The target was a DUF6795 domain-containing protein from Oceanobacter mangrovi.

Target sequence: MKAIAVILCLIALSACQEDSVGIIIPERVCLFTGFDARLVEGDKPLANRKLIRTWEIKGREYQDETITDENGNFHFDTIWYNYRVLLEVAFVSYQRIYLDDMSEENQLWGGGKMKKAEFTEFGGKPENVICDILREPENPDFSNDSIWNKCRWNL

Starting minibinder sequence: MSEAFKLLMRVFKKENPNDFGKFIYEKLKEFLKQGDDFDLEKFKDDLKDYMKKHKKHQKEVQRSFMTFKAMVFQYKGDEGVRRIYEALFAR

Predicted complex (target, then binder):
Amino acid sequence: MKAIAVILCLIALSACQEDSVGIIIPERVCLFTGFDARLVEGDKPLANRKLIRTWEIKGREYQDETITDENGNFHFDTIWYNYRVLLEVAFVSYQRIYLDDMSEENQLWGGGKMKKAEFTEFGGKPENVICDILREPENPDFSNDSIWNKCRWNL
Amino acid sequence: MSEAFKLLMRVFKKENPNDFGKFIYEKLKEFLKQGDDFDLEKFKDDLKDYMKKHKKHQKEVQRSFMTFKAMVFQYKGDEGVRRIYEALFAR
């Protein structure tokens, strides 16, 4: 009797916590939409240049790299993640792309992705993505994901 | 104005003791004072202008802004916070 009552109380406490906390469900989310883009300096393509990409989720930072081709084109794969949602907590994937090294001056792309779907950083599937190191960093779509970047694209 | 909104202001100020944090805190104080007369579109424009002017500290400012957005998202059920939420997350 007493042991059953204690177990029921623990279950009830867990149920109350579950009611006020979101369901733990594994979900496949996009941490960083992939890039098919071109790196330029004004009118000049920047060939054979190293790009360093980082993303951070739940306090852990990850990194990969790519190199532009002879026409300045580069590619990054889309980063997918099995995310466990614990409550309606804000999803944030911190995103950065750097040219050559990870200094502040070399950042081409920076901010946070708060939407889980692919392409939300661009506002849809992008075409003709061009990143120009001479551009001022801007966040043209303030209300979507909060990314300051030197890139432009067509939808 | 709700206790959740006042809590948001205090927590944000404490966790962001930098010039951007002060900027946001002062905007939130204007919101408290002006209520329905607060110009949310100007608020969004002022944020864009601030970020453009502080590009040499991009990592710090970008992270502090994301902290602010995440707190606004977490408290979006509050009526006062919901107006800011809609300004920052609506298209």
């Amino acid at each position: 009797m007493k042991a059953i009552a204690v177990i029921l109380c623990l279950i009830a406490l867990s149920a109350c916590q579950e009611d006020s906390v979101g369901i733990i469900i594994p979900e496949r989310v996009c941490l960083f939409t992939g890039f098919d883009a071109r790196l330029v300096e004004g009118d000049k393509p920047l060939a054979n240049r190293k790009l360093i990409r980082t993303w951070e989720i739940k306090g852990r930072e990850y990194q990969d790299e790519t190199i532009t081709d002879e026409n300045g084109n580069f590619h990054f794969d889309t980063i997918w993640y099995n995310y466990r949602v614990l409550l309606e907590v804000a999803f944030v994937s911190y995103q950065r792309i750097y040219l050559d090294d990870m200094s502040e001056e070399n950042q081409l792309w920076g901010g946070g992705k708060m939407k889980k779907a692919e392409f939300t950083e661009f506002g849809g599937k992008p075409e003709n993505v061009i990143c120009d190191i001479l551009r001022e960093p801007e966040n043209p779509d303030f209300s979507n994901d909060s990314i300051w970047n030197k890139c432009r694209w067509n939808l | 104005m709700s206790e959740a909104f006042k809590l948001l202001m205090r927590v944000f100020k404490k966790e962001n003791p930098n010039d951007f944090g002060k900027f946001i805190y002062e905007k939130l104080k204007e919101f408290l004072k002006q209520g329905d007369d607060f110009d949310l579109e100007k608020f969004k424009d002022d944020l864009k202008d601030y970020m453009k002017k502080h590009k040499k500290h991009q990592k710090e400012v970008q992270r502090s802004f994301m902290t602010f957005k995440a707190m606004v998202f977490q408290y979006k059920g509050d009526e006062g916070v919901r107006r800011i939420y809609e300004a920052l997350f609506a298209r």

All structures and outcomes described here were predicted by computation, and none was measured in an experiment.

The first trial made the binder replacements Q58D, R63F and M66I, and predicted affinity decreased sharply. In helix 4, Q58 had rested against target Q107, R63 had formed a salt bridge with target E56, and M66 had lain across target Y94, G112 and M114. The variant could not be placed reliably. Losing the charge pair or the flexible methionine may have contributed, and the starting design was kept.

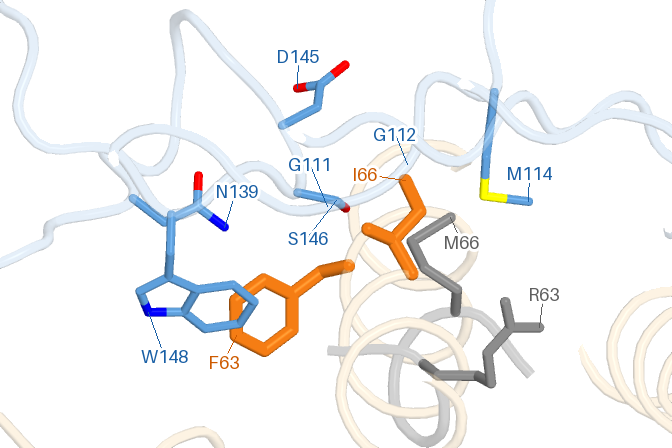
M66I and R63F are shown near target G112, M114 and W148, with old side chains gray, new ones orange and target residues blue. Each close-up shows one of several predicted models, with close polar atoms joined by dashes; the text goes by what most predictions agree on, which may be fewer bonds.

The second trial, L47Y with F65T, was expected to give a weaker binder. Both original residues had touched target F142, and F65 had also met target S146 and W148. Neither new residue held a steady contact, and the binder shifted. Threonine was probably too small to cover the same surface as a phenyl ring.

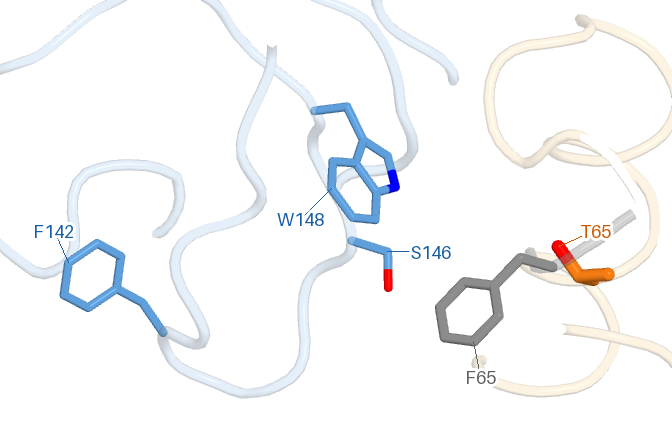
F65T is shown with target F142, S146 and W148.

Next, K59S and F89Y were predicted to impair binding severely. Binder K59 had made a backbone hydrogen bond to target E104, while F89, in the terminal loop, had leaned on target M114. No dependable arrangement emerged, and the old contacts did not explain so large a loss.

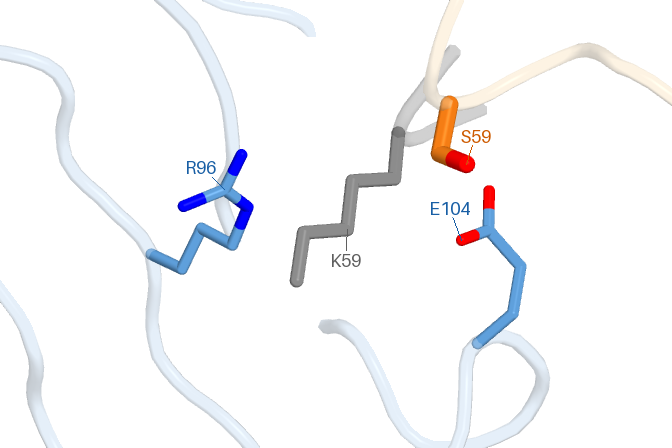
K59S is shown with target R96 and E104.

The fourth trial put K44D and L47Y into helix 3, which was expected to hurt greatly. Both original side chains had packed against target F142. A short carboxylate and a bulky phenol might have fitted that ring less well than aliphatic chains, but the variant's position was too uncertain to tell.

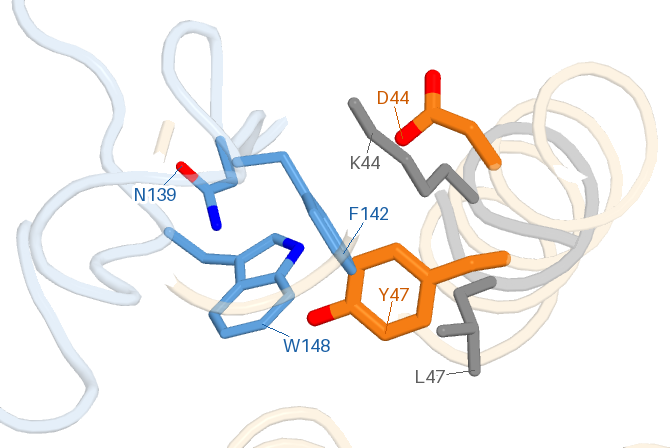
L47Y and K44D are overlaid on the earlier design's pose near target N139, F142 and W148.

With L47M and G77K, predicted affinity increased. Binder M47 preserved the contact with target F142, and loop position 77 had no steady partner before or after. Methionine may have adapted better to the ring, although the contacts offered no clear explanation. Both replacements were carried forward.

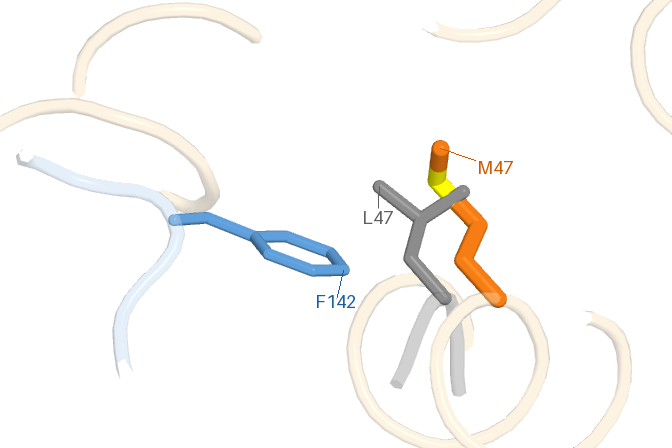
L47M is shown with target F142.

Adding F65W, A70G and R91L gave what was expected to be a much weaker binder than the best design so far. F65 had sat against target F142 and S146, whereas A70 and R91 had only grazed the target. The new contacts could not be assigned. Tryptophan could have crowded its site, and glycine could have destabilized helix 4.

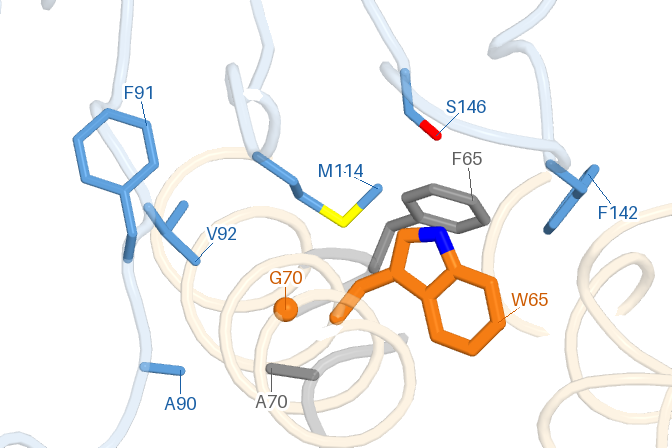
F65W and A70G are shown with target V92, M114, F142 and S146.

The seventh trial changed the terminal loop through F89L and R91A, and predicted affinity fell steeply. In the best design so far, F89 had lain on target F142 and R91 had brushed target S143. The variant had no reliable placement, so the loss of aromatic packing remained only a possible cause.

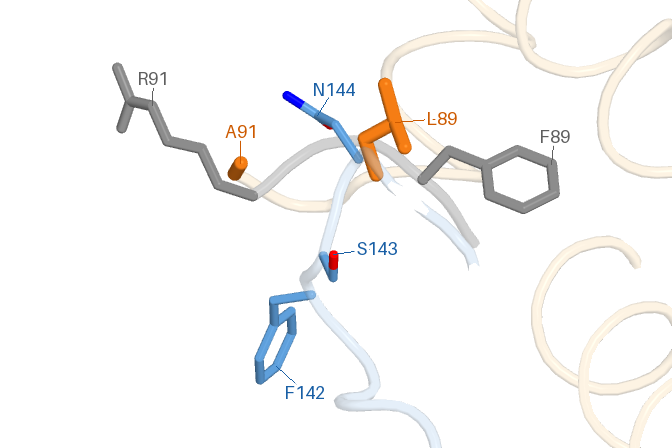
F89L and R91A are shown with target F142, S143 and N144.

Together, Q58R, K69L and L88A were predicted to impair binding greatly. Binder Q58 had hydrogen-bonded to target E104 and Q107, and L88 had scarcely reached target F142. K69 had packed against target M114 while donating hydrogen bonds to target S146 and the backbone of F142 and N144. A leucine side chain cannot make such bonds, which may partly explain why no convincing complex was found.

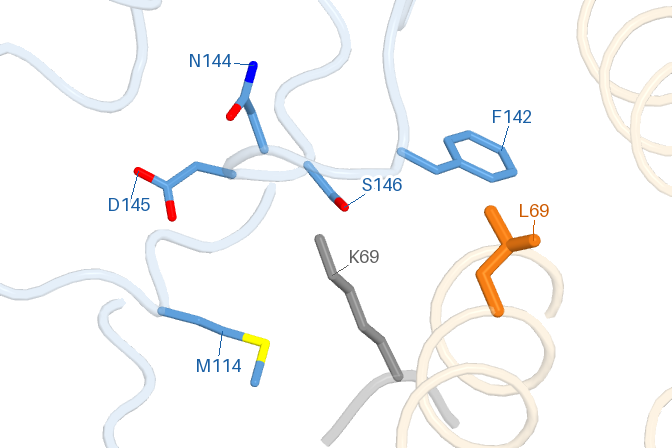
K69L is overlaid on the earlier design's pose near target M114, F142, N144 and S146.

In the ninth trial, K59R, T67D and Q74E were expected to help. Binder R59 kept the lysine's packing against target R96 and added a salt bridge with target E104, contact with Y98 and a hydrogen bond to the M102 backbone. D67 hydrogen-bonded to target Y94, which threonine had only skimmed, while E74 remained in light contact. Arginine's broad guanidinium group and aspartate's ability to accept a bond from tyrosine plausibly contributed, though their effects were not separated. All three replacements were retained.

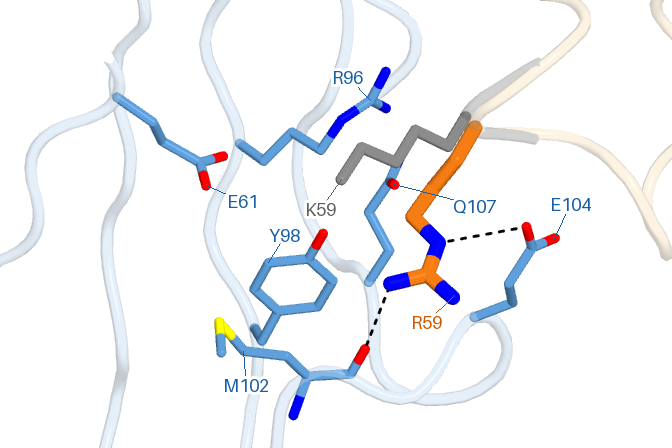
K59R is shown with target R96, Y98, M102 and E104.

R63Q, F65H and K77I followed, with a large decrease in predicted affinity. In the best design so far, R63 had paired with target E56, K77 had come to pair with target E88, and F65 had touched target F142, S146 and W148. The variant's placement was unresolved. Removing the positive charges and making the ring more polar were both plausible costs.

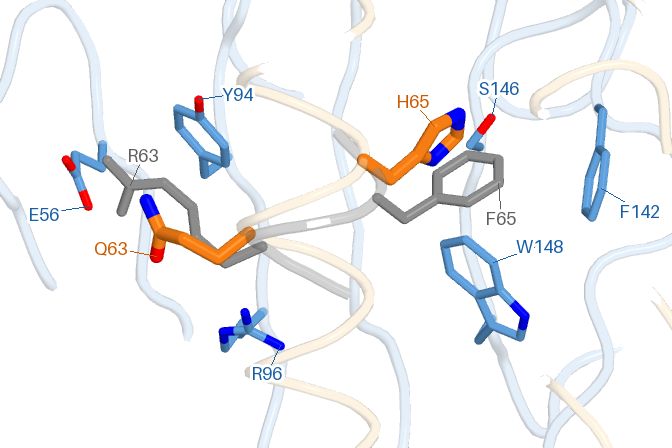
F65H and R63Q are overlaid on the earlier design's pose near target E56, Y94, F142 and W148.

The eleventh trial combined K55R, V61N and R91Q and was predicted to improve binding. Binder R55 maintained the salt bridge with target E136 and also packed against target P137, hydrogen-bonding to its backbone. N61, like the valine before it, had no steady partner, and Q91 gave up a salt bridge with target D141. Elsewhere, binder F89 settled against target M114 and N144, while binder M47, K48 and F65 left target F142. The new loop contacts may have outweighed these losses, and this variant became the best design so far.

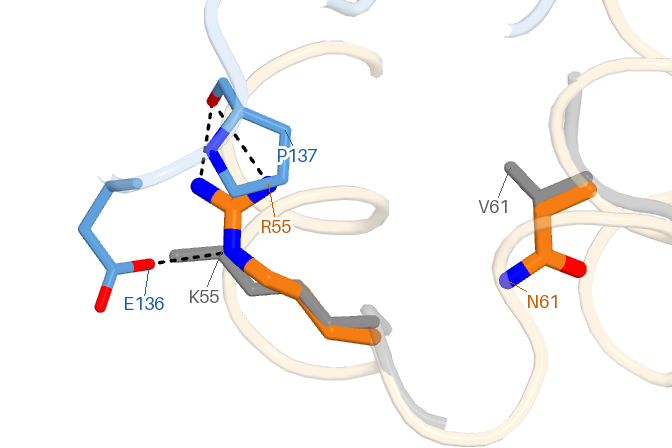
K55R and V61N are shown with target E136 and P137.

With R55I, F73T and E74W, the design was expected to be a weaker binder. I55 lost the arginine's contacts with target E136 and P137, and T73 kept target M114 but lost target A90. W74 touched target A12, E88 and V89 but lacked the hydrogen bond that E74 had by then formed to the target A90 backbone. The binder shifted, and the added hydrophobic bulk apparently did not repay the lost interactions.

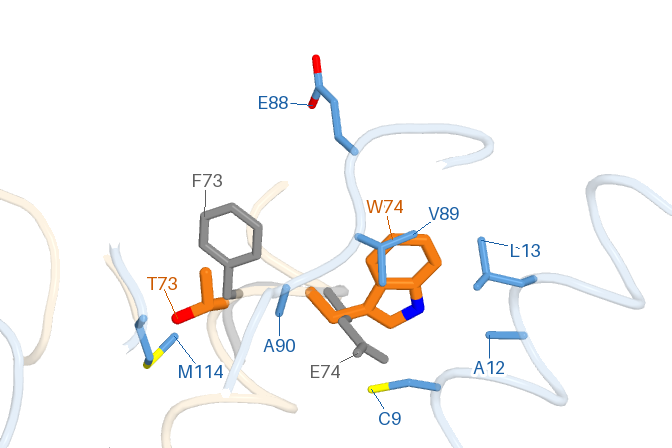
E74W and F73T are shown near target E88, V89, A90 and M114, with the old binder overlaid on the new pose.

The thirteenth trial, Q58F with K76L, was expected to hurt badly. Binder Q58 had hydrogen-bonded to target E104 and packed against target Q107, whereas K76 had no lasting contact. The variant could not be positioned with confidence. Phenylalanine probably suited this polar patch poorly, although an effect of K76L could not be excluded.

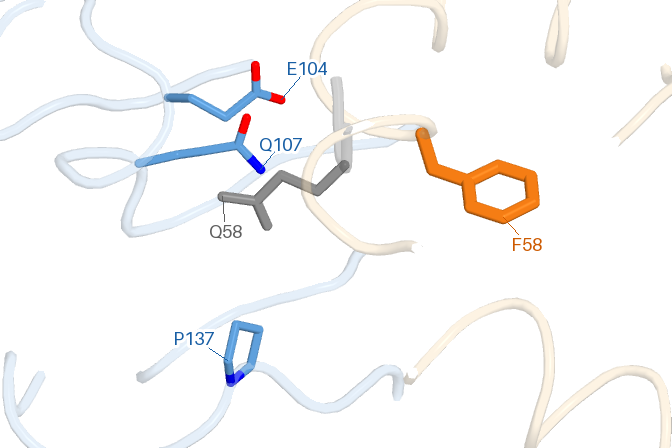
Q58F is overlaid on the earlier design's pose near target E104, Q107 and P137.

After K48R, R63Y and K77L, predicted affinity decreased greatly. Y63 kept neither the salt bridge with target E56 nor the packing against target Y94. Position 48 still had no steady partner, and L77 lost a faint contact with target E88. The binder moved, and its R59 lost contacts with target R96, Y98 and E104. Every trial that replaced R63 had fared poorly, suggesting that its charge pair mattered, though it was never changed alone.

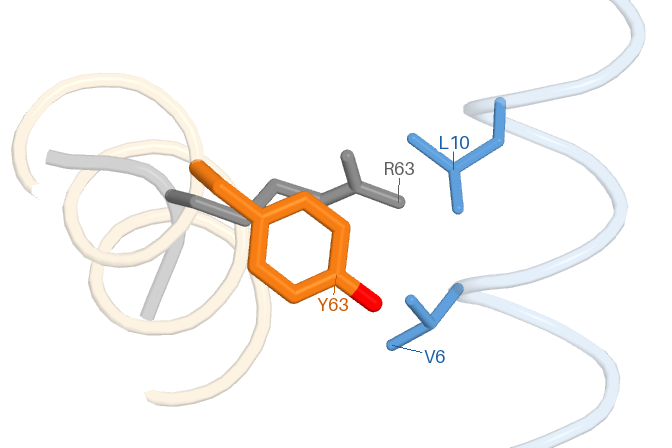
R63Y is shown near target V6 and L10, with the old binder overlaid on the new pose.

The binder replacements K48Y, E74W and A90L were predicted to impair binding. Y48 only grazed target D141, and L90 lost the alanine's slight contact with target N144. W74 touched target V89 but again lacked the bond to the target A90 backbone. As the binder shifted, its F73 left target A90 and its F89 left target M114 and N144, which probably added to the cost.

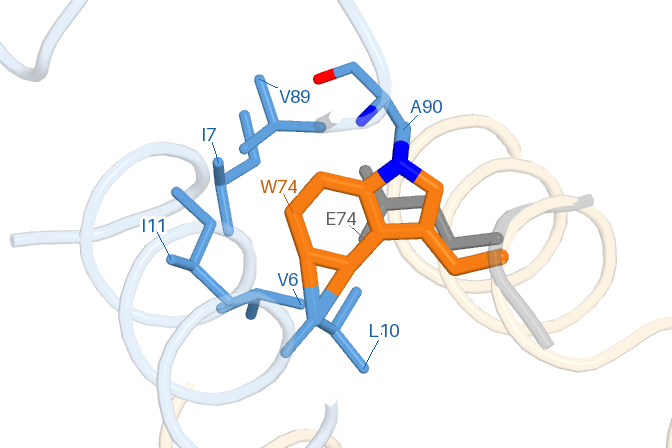
E74W is shown near target V89 and A90, with the old binder overlaid on the new pose.

The sixteenth trial introduced R55T, F65V and F89M, and predicted affinity decreased. T55 no longer engaged target E136 and P137, and V65 touched target F142 in place of S146 and W148. M89 kept target M114 but not N144, and binder R59 lost its salt bridge with target E104. The shorter side chains at 55 and 65 presumably could not reach the former partners.

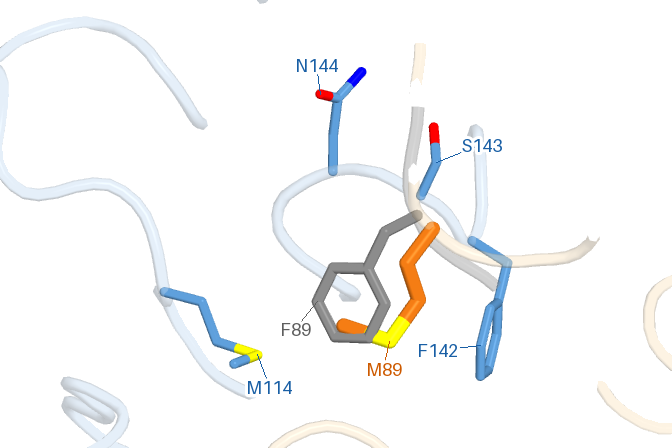
F89M is shown with target M114, F142, S143 and N144.

The best design overall came from the eleventh trial and was expected to be a much stronger binder than the starting design. It carried L47M, K55R, K59R, V61N, T67D, Q74E, G77K and R91Q.

Final sequence: MSEAFKLLMRVFKKENPNDFGKFIYEKLKEFLKQGDDFDLEKFKDDMKDYMKKHRKHQRENQRSFMDFKAMVFEYKKDEGVRRIYEALFAQ

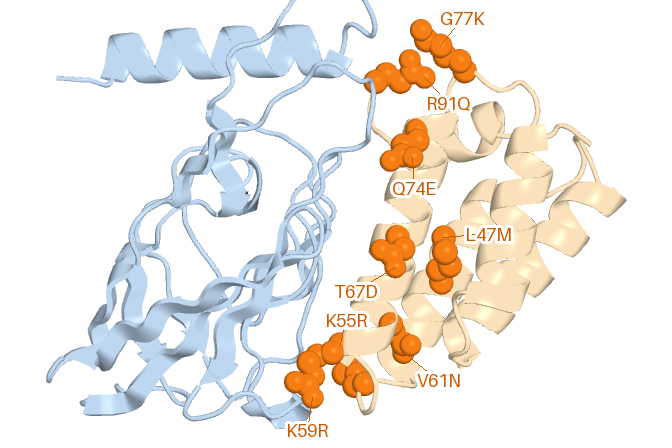
The whole final complex is shown with the target pale blue, the binder pale orange and the side chains that differ from the start as orange spheres.

The predictions favored an interface carried by binder helix 4 and supported by loop positions 55 and 89. Arginines at 55, 59 and 63 suited target E136, E104 and E56, respectively. Hydrogen bonds joined binder Q58 to target E104, Q62 to target R96 and Q107, D67 to target Y94, K69 to target N144 and S146, and E74 to target A90. Hydrophobic packing came from binder M51 and F65 on target W148, and from binder M66, F73 and F89 around target M114.

The predictions disfavored removing the positive charges at binder positions 55, 63 and 69, replacing Q58 or the phenylalanines at 65, 73 and 89, and placing tyrosine at 47 or tryptophan at 74. Because replacements always came in groups, each preference was an inference. Taken together, they pointed toward long charged side chains for the target's acidic residues, polar partners for its exposed backbone, and methionine or phenylalanine for its nonpolar surface.